# A helical minibinder against a cyanobacterial low-complexity protein

The surface this binder covers is a patch of neighbouring loops on a low-complexity protein from Cyanophyceae. The target's sequence repeats, and so does its chemistry: tyrosines, histidines and valines lie beside asparagines, serines, threonines and negatively charged aspartates.

Target sequence: MDIKELLSRYAAGQRNFRNLNLIAVNLRNMNLKGADFSGADLRGANLTRTNLSHTNLTNASLEGANLTEANLSYVDLSDVNLSRANLTRTNLSHTNLTNASLEGANLTEANLSYVDLSDVNLSRANLTRTNLSHTNLTNASLEGANLTEANLSQANLSHVELTDVDLSRANLHGAIATDRGSSSWIFQ

Starting binder, 65 residues: MTPEEKLAKLQVKLPAAKARAVELRAKKAASKSSFDEDQELGAVEFFIESYARRIEEFKEIIANQ

Modelled complex:
């Protein structure tokens, strides 16, 4: 389905775009609120400043997609592949990212507040100045991630691998971490 | 993670989210909720909907194996 047909169908009230091949599609600046993209292949897509709020992206592939300044609030992103995606300044608040892959993703200045990130792969992600307040990061992988100046206030970091994690100047006020049966607070 | 393992984790998460929502709704109804708790309630309400849908999807996947 080419982009003109997709947009025409959306304007006609259609919302079912499941399992479509949308590799490298240019959807920048579009409003696709409420669309069902579950299982879609969006690898390398240009989704810059796209409104994807209230969409379904479960099982979609977004590897290497450009989501700079996109709105993904209230989206089910569970099990999604966002590896190496550009999520700079993306709104991801109120999402479910359980079991998602964000390996190597750029999340600089993204809003991930109040998100379920349990079991997420954030290895080698750039989380510089990312808002991670009030997140569930239980069992997440953060190996090699850059959390410089990130806001982790009130986050749950239980059972998180912290190997090679840069937490310089991160806000950890009220964060919880349990590892091997102990609780600790990271001093602010 | 297998569909069975994902289902099992969601079956723990859904009742926990429902219990937390009950607490937050009671606080809000009593005008005792903070701004952060009101934001959490919005997130938890979305999680309940998302977890319930994924549970049914995984049950269907497992039944069709």
């Amino acid at each position: 389905m080419d982009i003109k047909e997709l947009l025409s169908r959306y304007a006609a009230g259609q919302r079912n775009f499941r399992n479509l091949n949308l590799i490298a599609v240019n959807l920048r600046n579009m409003n696709l609120k409420g669309a069902d993209f579950s299982g879609a292949d969006l690898r390398g897509a240009n989704l810059t400043r796209t409104n994807l709020s209230h969409t379904n992206l479960t099982n979609a592939s977004l590897e290497g997609a450009n989501l700079t300044e996109a709105n993904l609030s209230y989206v089910d992103l569970s099990d999604v592949n966002l590896s190496r995606a550009n999520l700079t300044r993306t709104n991801l608040s109120h999402t479910n990212l359980t079991n998602a892959s964000l390996e190597g993703a750029n999340l600089t200045e993204a809003n991930l507040s109040y998100v379920d990130l349990s079991d997420v792969n954030l290895s080698r992600a750039n989380l510089t100045r990312t808002n991670l307040s009030h997140t569930n990061l239980t069992n997440a992988s953060l190996e090699g991630a850059n959390l410089t100046e990130a806001n982790l206030s009130q986050a749950n970091l239980s059972h998180v691998e912290l190997t090679d994690v840069d937490l310089s100047r991160a806000n950890l006020h009220g964060a919880i971490a349990t590892d091997r049966g102990s609780s600790s607070w990271i001093f602010q | 993670m297998t569909p069975e393992e994902k289902l099992a984790k969601l079956q723990v998460k859904l009742p926990a989210a429902k219990a937390r929502a009950v607490e937050l709704r009671a606080k809000k109804a009593a005008s005792k909720s903070s701004f952060d708790e009101d934001q959490e309630l919005g997130a938890v309400e979305f999680f309940i909907e998302s977890y319930a849908r994924r549970i049914e999807e995984f049950k269907e996947i497992i039944a069709n194996q």

The binder's first helix offers K6, K9 and K13 to target aspartates. Its second helix supplies the rest of the interface, from D36, beside target Y114, to R54, beside target D79.

Every verdict on binding here is a prediction, and the structures too are computed rather than measured. Each step mutates the parent sequence, meaning the best design up to that point, and is judged against it. All mutations are in the binder.

## Step 1: F46->M, F47->Y, F58->M

The F46->M, F47->Y and F58->M substitutions sharply reduce predicted affinity. In the parent sequence, F46 lies against target Y74, V75, D76, H94 and T95, F47 covers target V115 and D116, and F58 only grazes target D79. The variant cannot be placed reliably on the target. Trading the rigid ring at 46 for a flexible chain is a plausible cause, though the mutations are not separated.

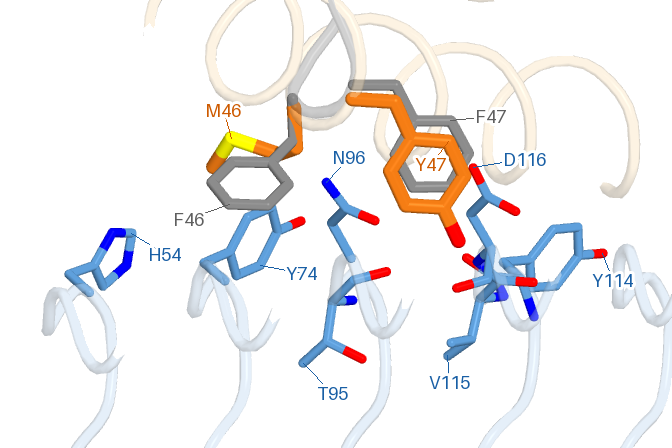
F46->M and F47->Y laid onto the parent pose near target Y74, V115 and D116, with old side chains gray, new ones orange and target residues blue. Here and below, any dashes link polar atoms that lie close in one sampled model; the discussion ignores those that don't recur across predictions.

## Step 2: K9->E, F46->L, S50->L

As a result of K9->E, F46->L and S50->L, computed affinity falls steeply. Binder K9 normally forms a salt bridge with target D119, and binder S50 hydrogen-bonds to target D76 and N96. No dependable structure emerges, but each change has a likely cost: glutamate repels aspartate, and the leucines offer neither the flat ring of F46 nor the hydroxyl of S50.

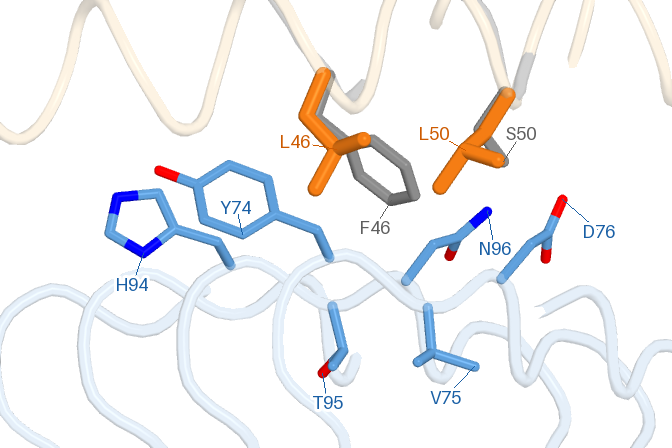
F46->L and S50->L superimposed on the parent pose, with target Y74, D76, H94 and N96.

## Step 3: A43->Y

Relative to the parent sequence, A43->Y weakens the modelled association. This second-helix alanine sits just within reach of target H94 and Y114. With tyrosine the binder's placement becomes uncertain, which suggests that a large ring is hard to accommodate there.

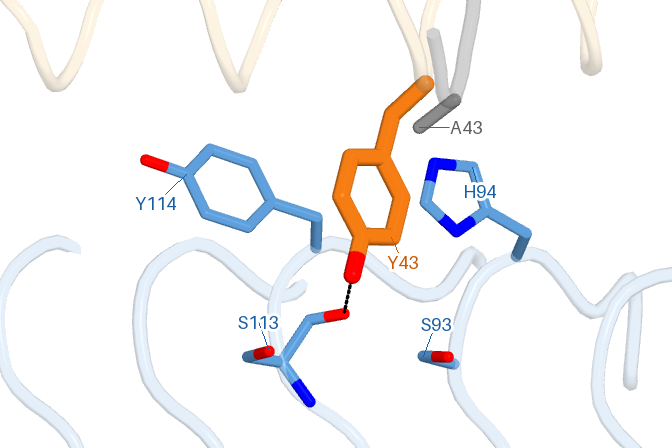
A43->Y beside target H94 and Y114.

## Step 4: E40->Q, R54->A

With E40->Q and R54->A in place, the binder is predicted to underperform the parent sequence badly. Binder E40 rests on target Y114, while binder R54 leans on target T58, hydrogen-bonds to S78 and pairs with D79. The variant's contacts are unresolved. Glutamine keeps the shape of glutamate, whereas alanine loses both the reach and the charge of arginine, making position 54 the likelier, though unproven, cause.

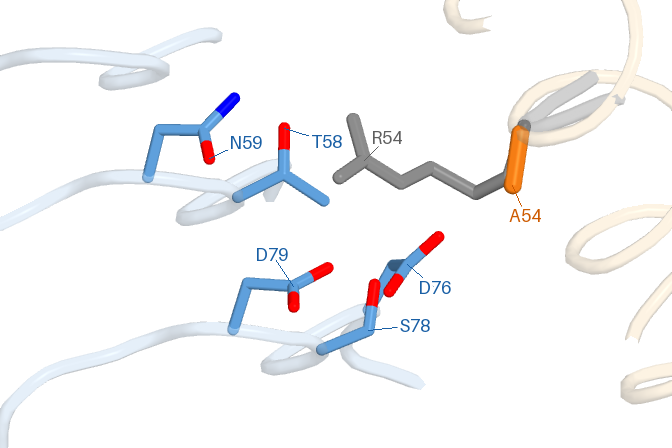
R54->A laid onto the parent pose, near target T58, S78 and D79.

## Step 5: K9->R

In the modelled complex, K9->R is an affinity-enhancing change. This first-helix position keeps its salt bridge to target D119, and elsewhere binder A43 settles against target H94. Arginine's flat guanidinium group may engage the carboxylate with better geometry than lysine's amine does. R9 is carried forward.

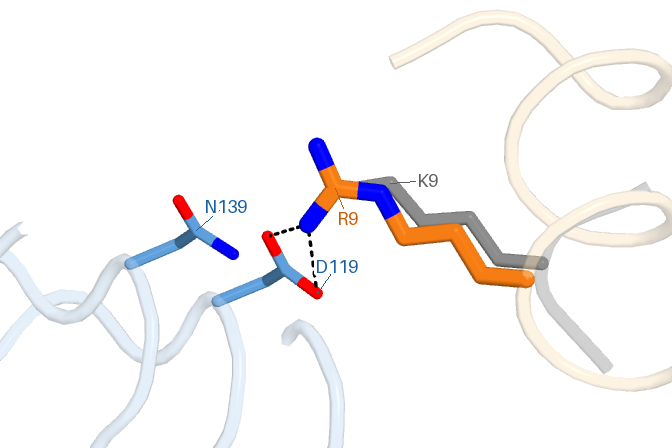
K9->R with target D119 and N139.

## Step 6: S50->V

The outcome of S50->V is a large loss of predicted binding. Serine's hydroxyl bonds to target D76 and N96, and the valine variant has no well-defined binding mode. Because the mutation stands alone, the loss belongs to this position. A branched hydrocarbon probably crowds these polar groups while giving them no hydrogen-bond partner.

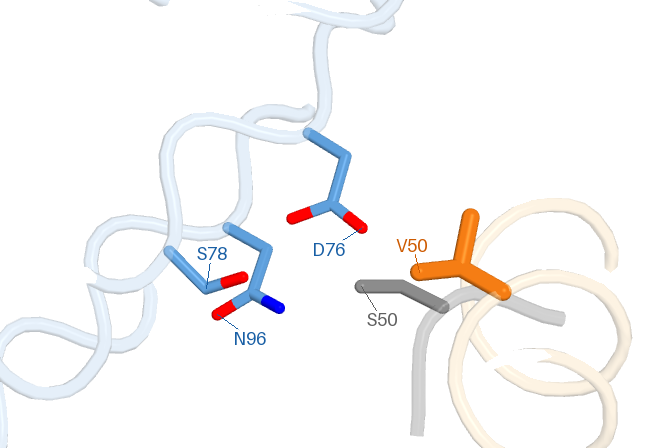
S50->V among target D76, S78 and N96.

## Step 7: F46->Y

The F46->Y substitution greatly reduces computed affinity. The parent phenylalanine nestles against target Y74, V75, D76 and T95, and adding only a hydroxyl leaves the complex poorly determined. The tip of the ring may have no room to spare, or no partner for a buried polar group.

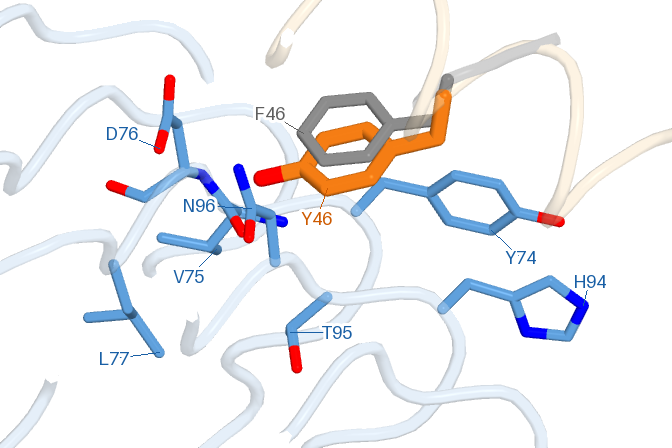
F46->Y overlaid on the parent pose, among target Y74, V75, D76 and T95.

## Step 8: G42->E, S50->I

As a result of G42->E and S50->I, expected affinity drops markedly. Binder G42 only skirts target Y74 and H94, and the prediction is too uncertain to locate its replacement. Isoleucine, like valine, cannot keep serine's hydrogen bonds to target D76 and N96, which could be enough to explain the loss.

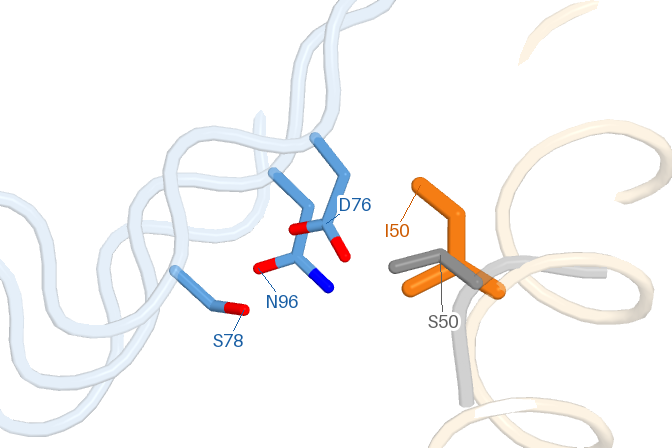
S50->I with target D76, S78 and N96.

## Step 9: Q39->E, G42->E, A43->Y

Relative to the parent sequence, Q39->E, G42->E and A43->Y greatly weaken the predicted association. Binder Q39 makes a backbone hydrogen bond with target H94 and lies on target Y114, and binder G42 and A43 border the same histidine. No trustworthy arrangement is found for the variant. Y43 is already unfavorable alone, so the result says little about either glutamate.

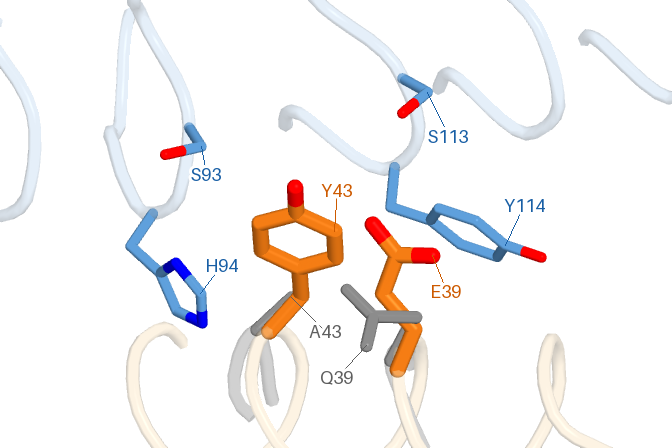
Q39->E and A43->Y near target H94 and Y114.

## Step 10: A16->R, G42->E, F58->Y

With A16->R, G42->E and F58->Y in place, the binder is expected to outbind the parent sequence. Marginal contacts on the second helix become hydrogen bonds, from E42 to target Y74 and from Y58 to target D79. On the first helix, R16 brushes target I186, where alanine has no lasting contact. Binder F47 also gains contact with target F187.

The new bonds each pair a tyrosine hydroxyl with a carboxylate and plausibly explain the gain, although no mutation is tested alone. All three are carried forward.

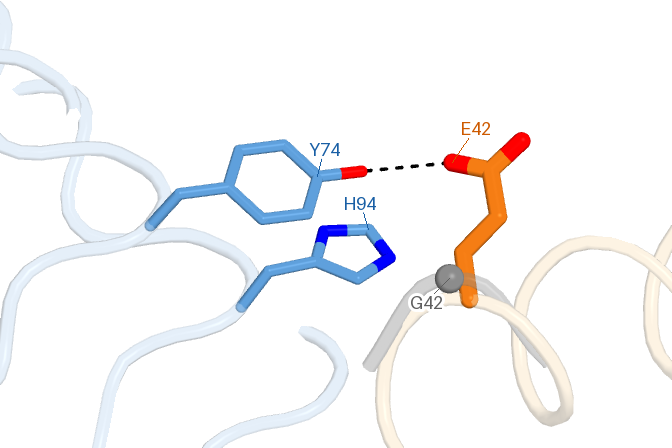
G42->E beside target Y74 and H94.

## Step 11: K13->S, A43->N

The combination of K13->S and A43->N is strongly affinity-reducing in the model. Binder K13 forms a salt bridge with target D116 and a hydrogen bond with target S118, while binder A43 now fits against target H94 and Y114. The variant's geometry is unreliable. Serine is uncharged and probably too short to replace lysine, and asparagine may crowd the target's rings.

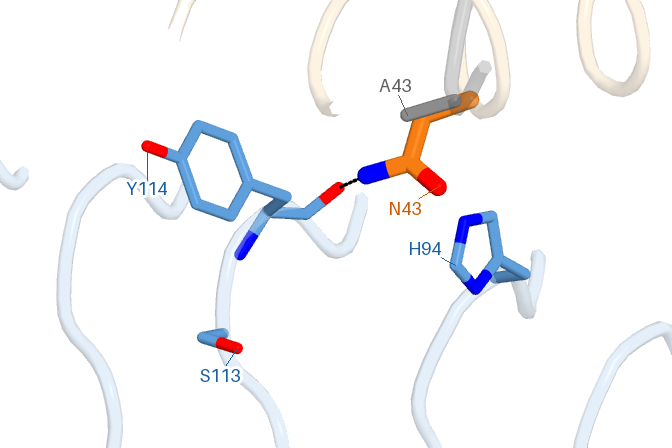
A43->N near target H94, S113 and Y114.

## Step 12: Q39->L, F46->Y

The outcome of Q39->L with F46->Y is a heavy loss of computed binding. The parent contacts, Q39 with target H94 and Y114 and F46 with the patch around target V75, give way to an ill-defined complex. The tyrosine is costly alone in step 7 and may account for this result, leaving leucine's effect unknown.

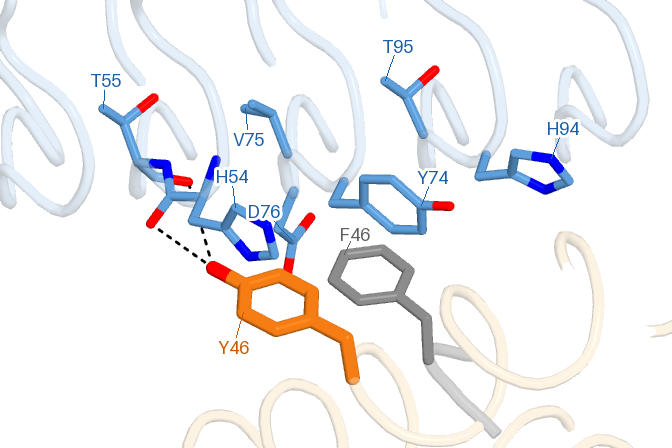
F46->Y with target Y74, V75, D76 and T95.

## Step 13: Q39->E, A63->K

The Q39->E and A63->K substitutions enhance predicted affinity. Binder E39 stays against target Y114 but lacks glutamine's backbone hydrogen bond with target H94. Position 63, near the end of the second helix, has no stable contact with the target before or after. The contacts do not explain the gain. Both mutations join the parent sequence.

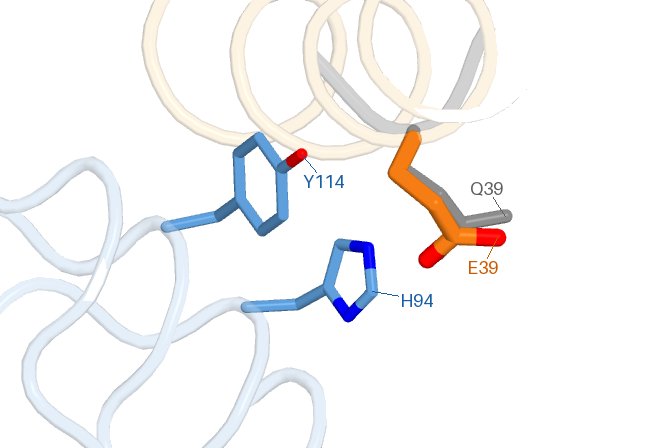
Q39->E beside target H94 and Y114.

## Step 14: E42->R, R53->T

As a result of E42->R and R53->T, modelled affinity decreases sharply. Binder position 42 loses its hydrogen bond to target Y74, and the arginine merely skims that ring and target H94. Binder T53 has no persistent contact in place of the salt bridge to target D76. Losing the hydrogen-bond acceptor, the long positive side chain, or both could be responsible.

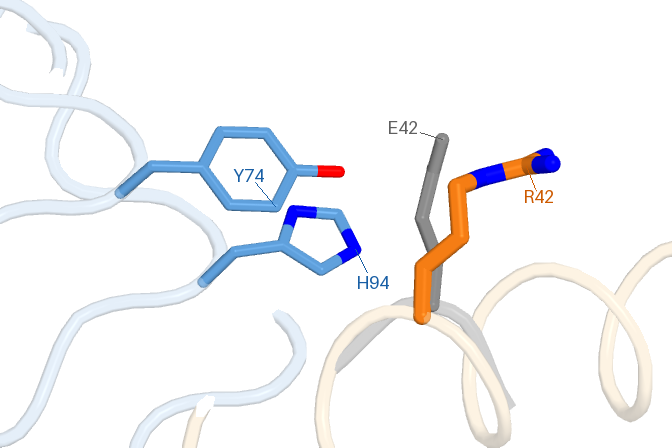
E42->R near target Y74 and H94.

## Step 15: L10->I, A43->Y, S50->I

Relative to the parent sequence, L10->I, A43->Y and S50->I severely weaken the computed association. Binder L10 makes no regular contact with the target, and the variant cannot be positioned with confidence. The likelier liabilities are familiar: bulk against target H94 and Y114, and no hydroxyl for target D76 and N96.

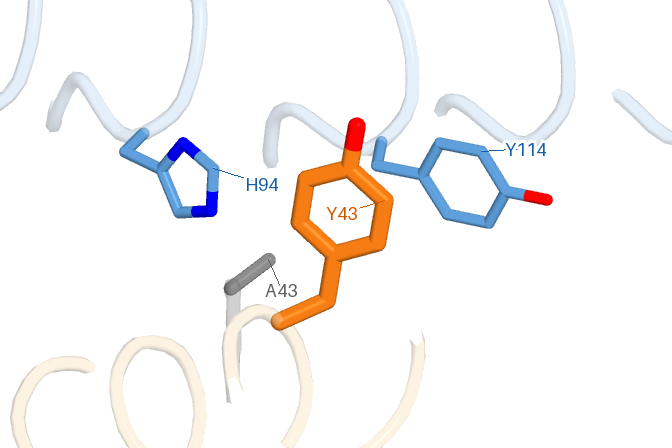
A43->Y with target H94 and Y114.

## Step 16: A43->Y, F47->I

With A43->Y and F47->I in place, the binder is predicted to fall short of the parent sequence. Where alanine makes only light contact, Y43 presses on target H94, Y114 and V115 and hydrogen-bonds to the backbone of target D116. However, I47 meets target N96 instead of V115 and D116, and binder M1 loses contact with target D119. The new interactions apparently do not repay those given up.

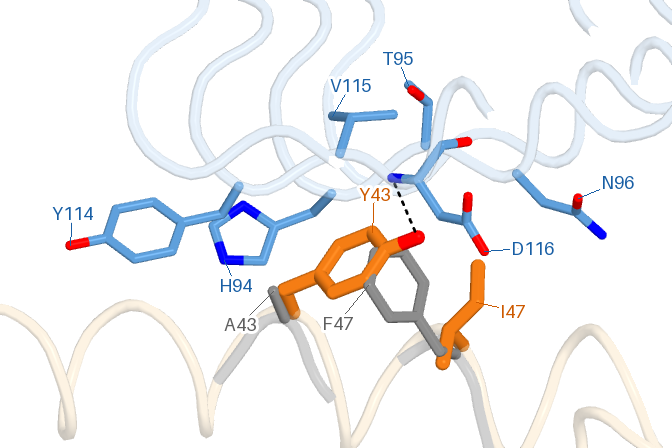
A43->Y and F47->I among target H94, N96, Y114, V115 and D116.

## Step 17: E42->D, F46->L

In the predicted complex, E42->D with F46->L is a strongly affinity-reducing change. Both mutations keep the general chemistry but shorten the side chain, and no clear binding mode survives. Aspartate may not reach target Y74 as glutamate does, and leucine may underfill the site formed by target Y74, V75, D76 and T95.

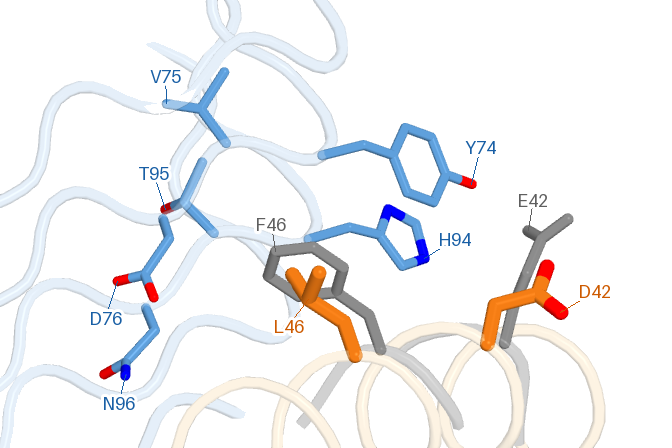
E42->D and F46->L near target Y74, V75, D76 and H94.

## Step 18: A43->Y

The outcome of A43->Y, made alone in the current parent sequence, is a large loss of predicted binding. The ring expands alanine's slight contact to lie against target S93, H94 and Y114. Meanwhile binder D36 loses its hydrogen bond to target Y114 and its contact with target H134, as though the tyrosine wedges that end of the helix away. The loss is milder in step 16, perhaps because the smaller I47 leaves the ring room.

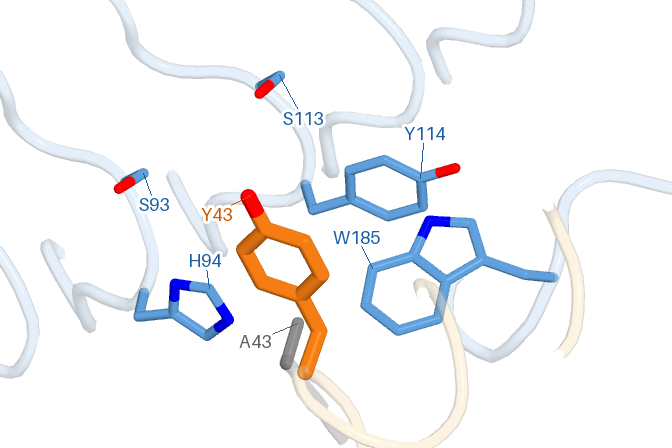
A43->Y with target S93, H94, Y114 and W185.

## What the target wants from a binder

The best design comes from step 13 and is predicted to bind far better than the start. It carries K9->R, A16->R, Q39->E, G42->E, F58->Y and A63->K.

Final sequence: MTPEEKLARLQVKLPRAKARAVELRAKKAASKSSFDEDEELEAVEFFIESYARRIEEYKEIIKNQ

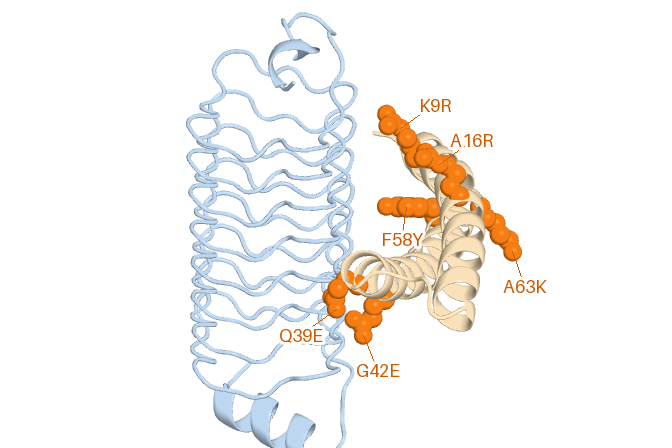
The whole final complex, with the target pale blue, the binder pale orange and side chains that differ from the start as orange spheres.

The predictions favor a closely fitted centre on the binder's second helix: small alanine at 43, phenylalanine at 46 and hydrogen-bonding serine at 50. Single mutations support each preference. Binder F47, over target V115 and D116, also persists, although it is only ever changed alongside other residues.

Around this centre, the favored design meets the target's aspartates with long positive side chains. Binder K6 and R54 pair with target D79, K13 with target D116, R53 with target D76, and R9 with target D119. Arginine at 9 is the only gain traced to one mutation. Binder Y51 and Y58 add hydrogen bonds to target D116 and D79, respectively. The target's tyrosines take acidic partners, with binder D36, E39 and E40 around target Y114 and binder E42 at target Y74.

The predictions disfavor bulk at binder position 43, a hydroxyl on the ring at 46 and hydrophobic side chains at 50. Less directly, combined mutations argue against nonaromatic residues at 46 and against removing or reversing the charges that face the aspartates. The computed gains all leave the centre intact and adjust the positions around it.